# Designing a minibinder against a PLD phosphodiesterase domain-containing protein

The target was a PLD phosphodiesterase domain-containing protein, possibly a single domain of it.

Target sequence: MKRIVLFLFMACPFSLFAQEKRDAPFKGAKRIIVNYNISGDSLYTFLAKSLLNEGYVIKAKDRELGTVTTEPKHIKFIDYRINVRVDGSEVVFTGSANSGMGLNMGGFTHDSQWMDVEYRSKADLRRNAFDDIVRFVESTQPVKIEYSK

Starting minibinder, 94 residues: SPEERERNERQLREILAALSDQDLERIRAKIRRGIARGEQLENGEAYPLDEIPDPLPEESIPFAVDFLRFLFLPNGIPIAPEVARGLLRVLFRQ

In silico complex, binder last:
Amino acid sequence: MKRIVLFLFMACPFSLFAQEKRDAPFKGAKRIIVNYNISGDSLYTFLAKSLLNEGYVIKAKDRELGTVTTEPKHIKFIDYRINVRVDGSEVVFTGSANSGMGLNMGGFTHDSQWMDVEYRSKADLRRNAFDDIVRFVESTQPVKIEYSK
Amino acid sequence: SPEERERNERQLREILAALSDQDLERIRAKIRRGIARGEQLENGEAYPLDEIPDPLPEESIPFAVDFLRFLFLPNGIPIAPEVARGLLRVLFRQ
Repeated sequence: MKRIVLFLFMACPFSLFAQEKRDAPFKGAKRIIVNYNISGDSLYTFLAKSLLNEGYVIKAKDRELGTVTTEPKHIKFIDYRINVRVDGSEVVFTGSANSGMGLNMGGFTHDSQWMDVEYRSKADLRRNAFDDIVRFVESTQPVKIEYSK
Repeated sequence: SPEERERNERQLREILAALSDQDLERIRAKIRRGIARGEQLENGEAYPLDEIPDPLPEESIPFAVDFLRFLFLPNGIPIAPEVARGLLRVLFRQ
């Protein structure tokens, strides 16, 4: 019966697994999803000021899109930056990390390579950046923190 | 295991063959700068950049390993800690 094959394709929506939220960090998590008691412009302004108070430098802001991006902050051999997206009372934090150097291997020059900040083992420097972003988030009095890929 | 050791030695040789002398010196300089900032220690004091020993201080080795492992990821080259230690032996006469 050809209908059995079609049923298997419809029963496997891979996008649902990629957006599963958990209330504790897990291997491969990149998104820190935070809910607050305030929203909109008040929340946006509060987070921008919170970033400044914690010593981050703002690189770019777009209030219409609800976004803030920091300049790189140096931590233990690497640099990282925070990307913030505000949507109502929900905020998504992500990060990007960079060694500050590229390598010319096999004839390719990679002067600057940014990688996603991820929750991984403590031996992975991306974890140091992840934990630093979570520490910032915890300082902003969130109502709820969740994590996803 | 003997098989894992041989794979690691082969990967180390391939990496060293692919890196130029300039790349090796850039890696040395980056590691020395991080140690000079005291980044290898939670509460450690920074070293003057021109006084960082060769071989590296023993307390710096785990963080230098972690940095080397991070450094090669964007090039699609995950390396084991043993390979990173092998690179340090070449870079710093460990």

The site consisted largely of target loops bearing Phe77, Met101, Leu103, Met105 and Met115, along with a few strand and helix residues. Every statement about binding here rests on computed structures and outcomes, not on experiments.

Each round made replacements in the template, the best design up to that point. Residues belong to the binder unless identified as the target's.

## Round 1: Glu39 and Phe63

Against the template, phenylalanine in place of Glu39 together with methionine in place of Phe63 was predicted to lose on binding. Glu39, in a loop, had hydrogen-bonded to the target's His74 and Phe77 backbone, whereas phenylalanine only rested against target Phe77. Met63, in helix 3, kept target Phe77 and added target Lys76 and Leu125. The lost hydrogen bonds may have outweighed that packing, although neither replacement was tested alone.

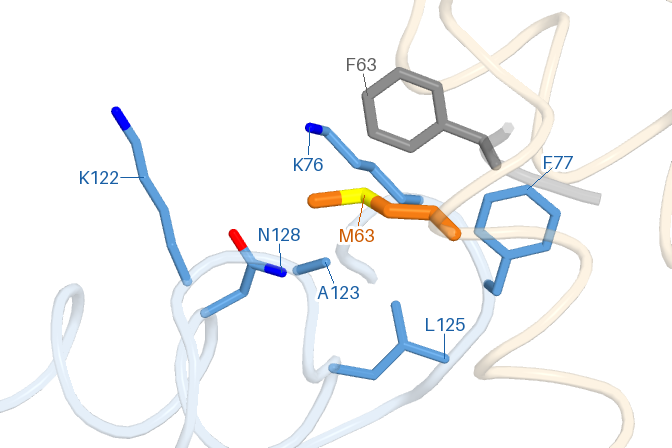
Methionine (orange) in place of Phe63 (gray), with target residues including Lys76, Phe77 and Leu125 in blue. Dashes in these pictures mark polar contacts in a single prediction; the discussion ignores those that don't recur across predictions.

## Round 2: Leu19

For predicted binding, serine in place of Leu19 was very harmful. This loop leucine had lain against target Leu103 and Met105, and the variant could not be placed reliably on the target. A small polar side chain probably left that greasy patch poorly covered.

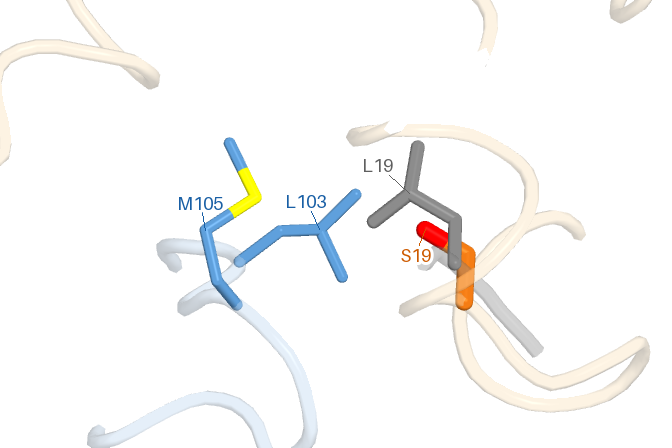
Serine in place of Leu19, with target Leu103 and Met105.

## Round 3: Ile15 and Arg26

With threonine in place of Ile15 and histidine in place of Arg26, the complex was expected to be less stable. Ile15, in helix 1, had only grazed target Met105. Arg26, in helix 2, had leaned on target Met101 and hydrogen-bonded to the backbone of target Gly102. Histidine may lack that reach, but the variant's position was uncertain and neither replacement could be singled out.

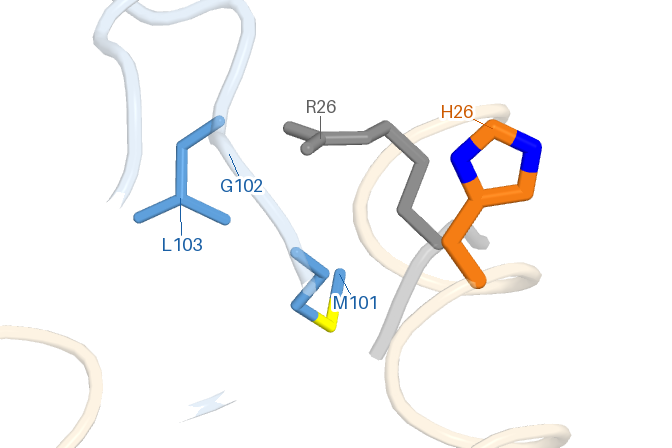
Histidine in place of Arg26, with target Met101, Gly102 and Leu103.

## Round 4: Asp66 and Phe67

For alanine in place of Asp66 plus tyrosine in place of Phe67, both in helix 3, the computed verdict was beneficial. Ala66 kept contact with target Leu125 but let go of target Ala123. Tyr67 preserved the ring's contacts with target Phe77 and Leu125 and hydrogen-bonded to the backbone of target Ser99, which Lys30 ceased to do. Removing a charge beside a leucine, adding a well-placed hydroxyl, or both may have helped. The pair entered the template.

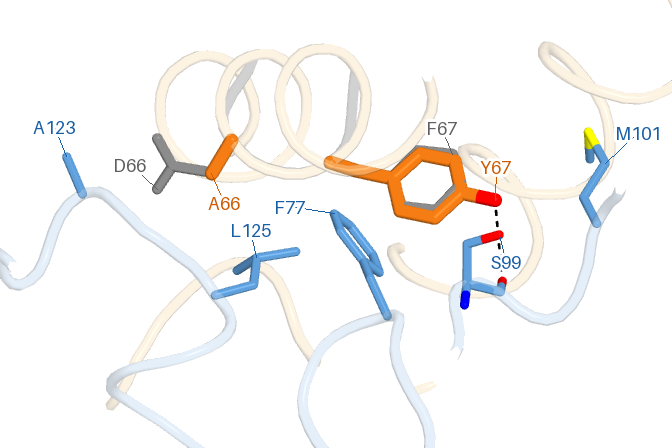
Alanine in place of Asp66 and tyrosine in place of Phe67, with target Phe77, Ser99 and Leu125.

## Round 5: Pro74

With threonine in place of Pro74, modelled affinity rose above the template's. The proline, in helix 3, had touched target Gln113 and Met115. Threonine hydrogen-bonded to target Ser99 and paired backbone to backbone with target Gln113, while neighbouring Asn75 gained a bond to the backbone of target Met101. Unlike proline, threonine offers a backbone NH and a compact hydroxyl-bearing side chain, which plausibly suited this polar spot. It was carried forward.

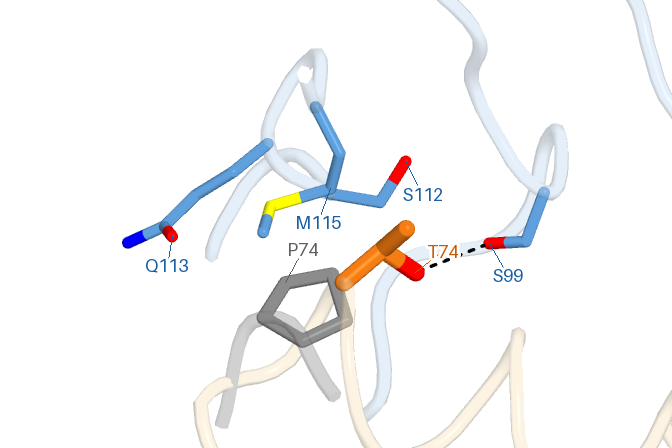
Threonine in place of Pro74, with target Ser99, Gln113 and Met115.

## Round 6: Gln40 and Tyr67

Arginine in place of Gln40, combined with threonine in place of Tyr67, roughly tied with the template on predicted binding. Loop position 40 traded contact with target Phe77 for a hydrogen bond from its backbone to target Lys76. Thr67 kept only target Phe77, and Glu39 lost its hydrogen bonds, but Asn43 gained one to target Lys76. Gains and losses perhaps cancelled, and the template stood.

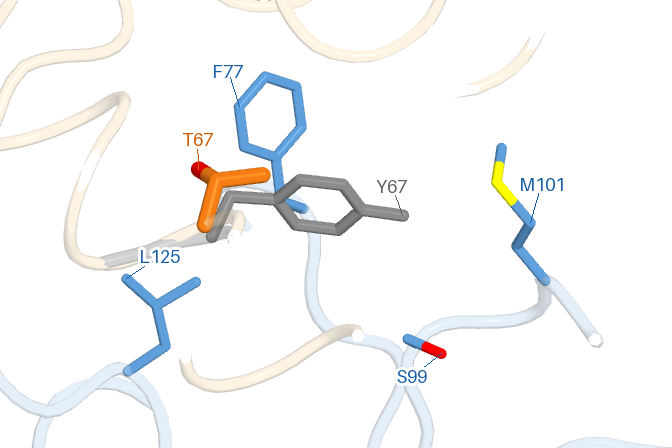
Threonine in place of Tyr67, with target Phe77, Ser99 and Leu125.

## Round 7: Phe70

Tyrosine in place of Phe70 did great harm to computed binding. This helix 3 ring had nestled among the target's Ile78, Ala97, Asn98, Ser99, Met115 and Arg126. Tyrosine gained a hydrogen bond to the backbone of target Asn98 and touched target Leu125, but lost target Met115 and Arg126. Burying a hydroxyl in this snug space probably cost more than the bond repaid.

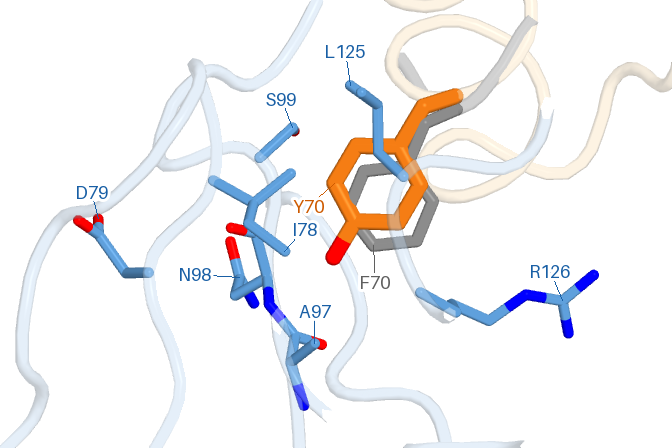
Tyrosine in place of Phe70, with target Ile78, Ala97, Asn98 and Arg126.

## Round 8: Leu71

Given aspartate in place of Leu71, the complex was predicted to be far less stable. The leucine, in helix 3, had contacted target Ser99, Met101 and Leu103. Aspartate hydrogen-bonded to the serine but abandoned the hydrophobic pair, suggesting that a short, charged side chain was a poor match there.

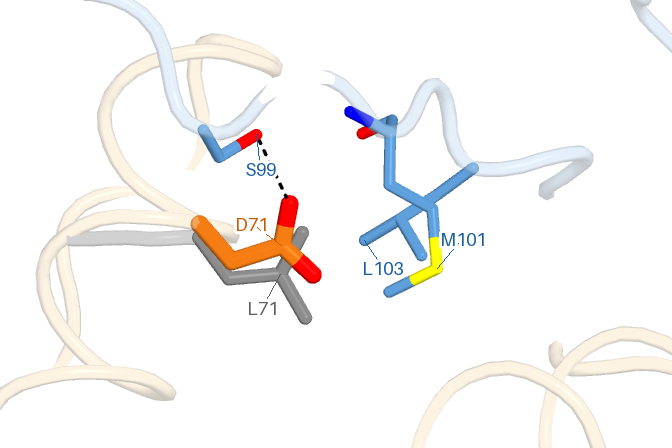
Aspartate in place of Leu71, with target Ser99, Met101 and Leu103.

## Round 9: Phe63

Glycine in place of Phe63 was modelled, and the verdict was beneficial. The ring had rested on target Phe77, which glycine hardly reached. No new contact appeared, so the contacts did not explain the gain. Gly63 joined the template.

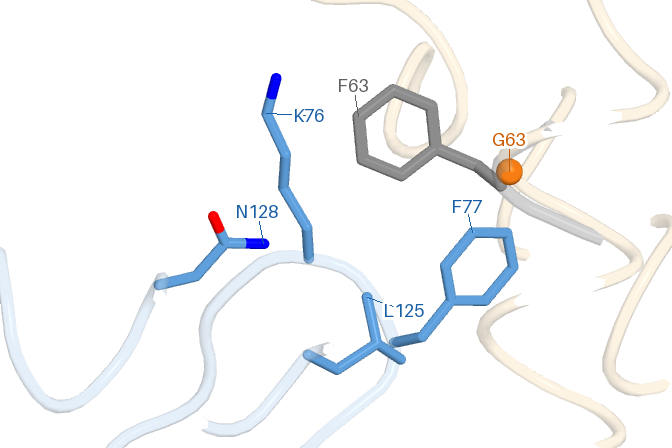
Glycine in place of Phe63, with target Lys76, Phe77 and Leu125.

## Round 10: Ser60

With valine in place of Ser60, predicted affinity sank below the template's. Neither residue made lasting contact with the target, yet Tyr67 lost its hydrogen bond to target Ser99 and Leu71 its contact there. Valine, being beta-branched, may have disturbed helix 3, where all these binder residues sat.

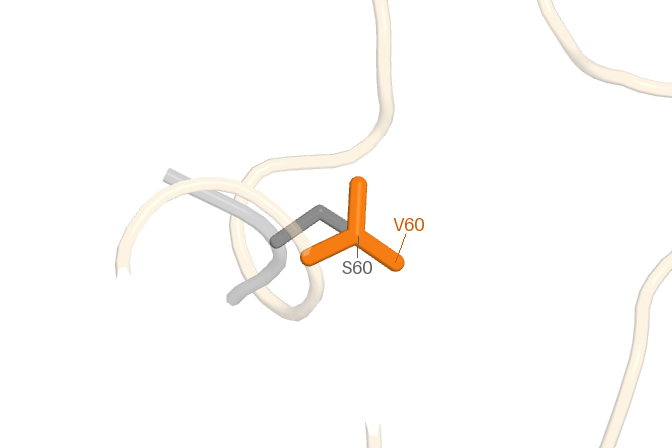
Valine in place of Ser60, with no target residue near enough to draw.

## Round 11: Arg37

Against the template, threonine in place of Arg37 was expected to lose on binding. The arginine, in helix 2, had merely brushed target His74, and threonine found no steady partner. The cost was perhaps indirect, since Glu39, Leu41 and Tyr67 lost hydrogen bonds to target Phe77, Lys76 and Ser99, respectively.

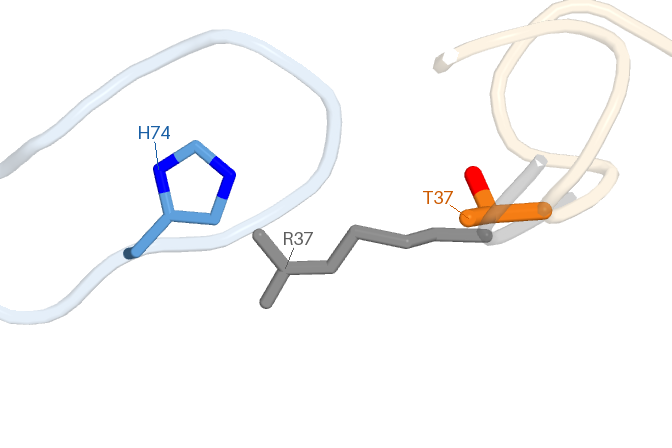
Threonine in place of Arg37, with target His74.

## Round 12: Thr74

For modelled binding, arginine in place of Thr74 was severely harmful. Arginine still hydrogen-bonded to target Ser99 and Gln113 and reached further, to target Asn98, Met101, Ser112 and Met115. However, Tyr67 and Asn75 lost hydrogen bonds, and Leu71 came away from target Ser99. The long, charged side chain seemingly made its contacts at its neighbours' expense.

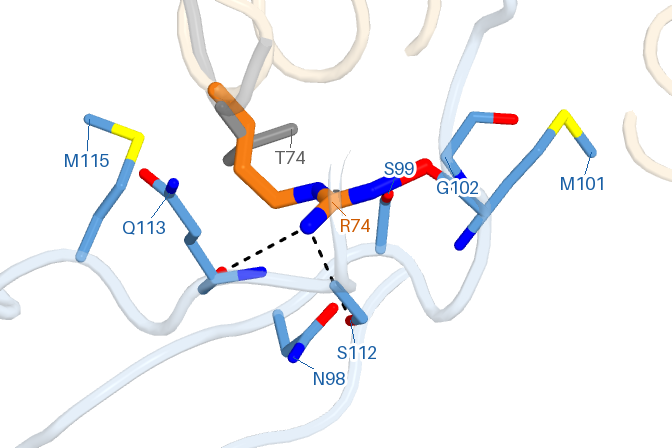
Arginine in place of Thr74, with target Ser99, Met101, Ser112 and Gln113.

## Round 13: Asp23

With asparagine in place of Asp23, the complex was computed to be about as stable as before. Both versions of this helix 2 residue hydrogen-bonded to the backbone of target Asn104, and asparagine also touched target Leu103. The charge apparently mattered little. The template kept aspartate.

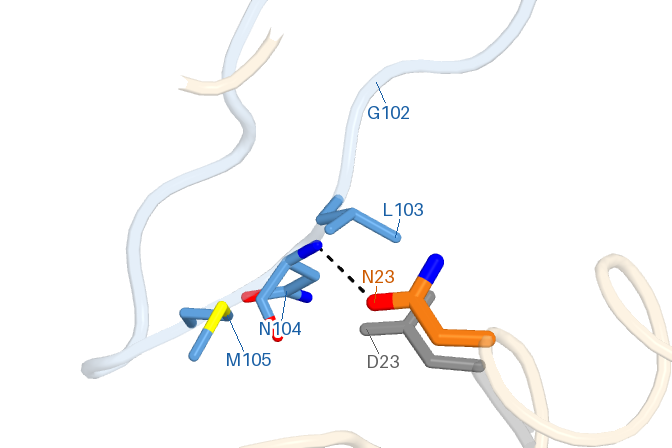
Asparagine in place of Asp23, with target Leu103 and Asn104.

## Round 14: Thr74

The predicted verdict on isoleucine in place of Thr74 was detrimental. Isoleucine lay against target Gln113, Trp114 and Met115 but lacked threonine's hydrogen bonds to target Ser99 and Gln113. Taken with proline and arginine, this suggested that the position needed both small size and hydrogen bonding.

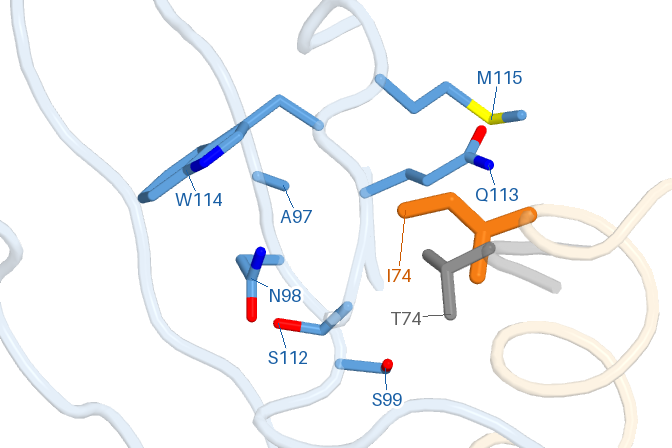
Isoleucine in place of Thr74, with target Ser99, Gln113, Trp114 and Met115.

## Round 15: Gln40 and Ser60

With alanine in place of Gln40 and valine in place of Ser60, expected affinity fell far below the template's. Ala40 lost glutamine's contact with target Phe77, and position 60 remained outside the interface. The binder shifted on the target, breaking hydrogen bonds from Asp23 to target Asn104 and from Glu39 to target His74. Valine alone had cost less, so alanine probably added to the damage.

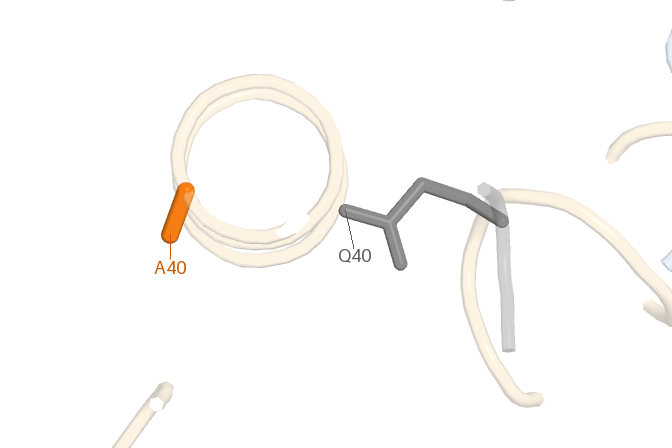
Alanine in place of Gln40, with the old binder overlaid on the new pose and no target residue near enough to draw.

## The final design

The best design was the template from round 9, carrying Gly63, Ala66, Tyr67 and Thr74. It was predicted to bind far better than the start, and its interface was modelled with confidence.

Final sequence: SPEERERNERQLREILAALSDQDLERIRAKIRRGIARGEQLENGEAYPLDEIPDPLPEESIPGAVAYLRFLFLTNGIPIAPEVARGLLRVLFRQ

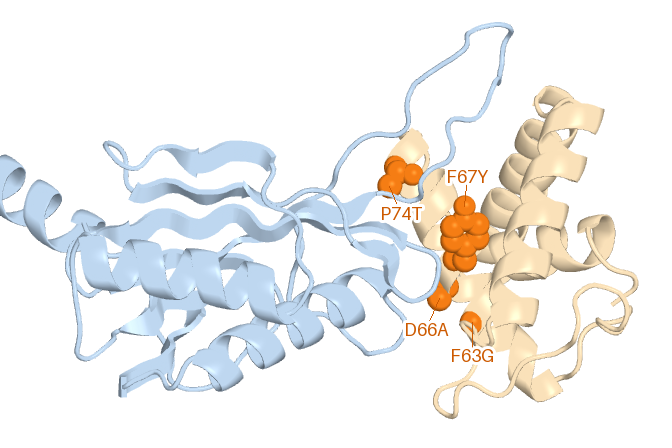
The final complex, with the target pale blue, the binder pale orange and the replaced side chains as orange spheres.

## What this target wanted

The predictions favored hydrophobic side chains at the heart of the interface: phenylalanine at binder position 70, beside target Ile78 and Ala97, and leucines at 19 and 71 against the target's Met101 to Met105 loop. Tyrosine, serine and aspartate, respectively, were very costly there.

Around this core they favored hydrogen bonding, especially from a small polar threonine at 74 rather than proline, isoleucine or arginine. Position 23 accepted aspartate or asparagine. Arg26, Glu39 and Gln40 looked worth keeping, and alanine at 66 with tyrosine at 67 helped, though all were tested only in pairs. Position 63 did better with glycine than with phenylalanine.

The predictions argued against valine at 60 and threonine at 37, although those positions had little or no contact with the target, and against gaining a hydrogen bond at the price of established packing.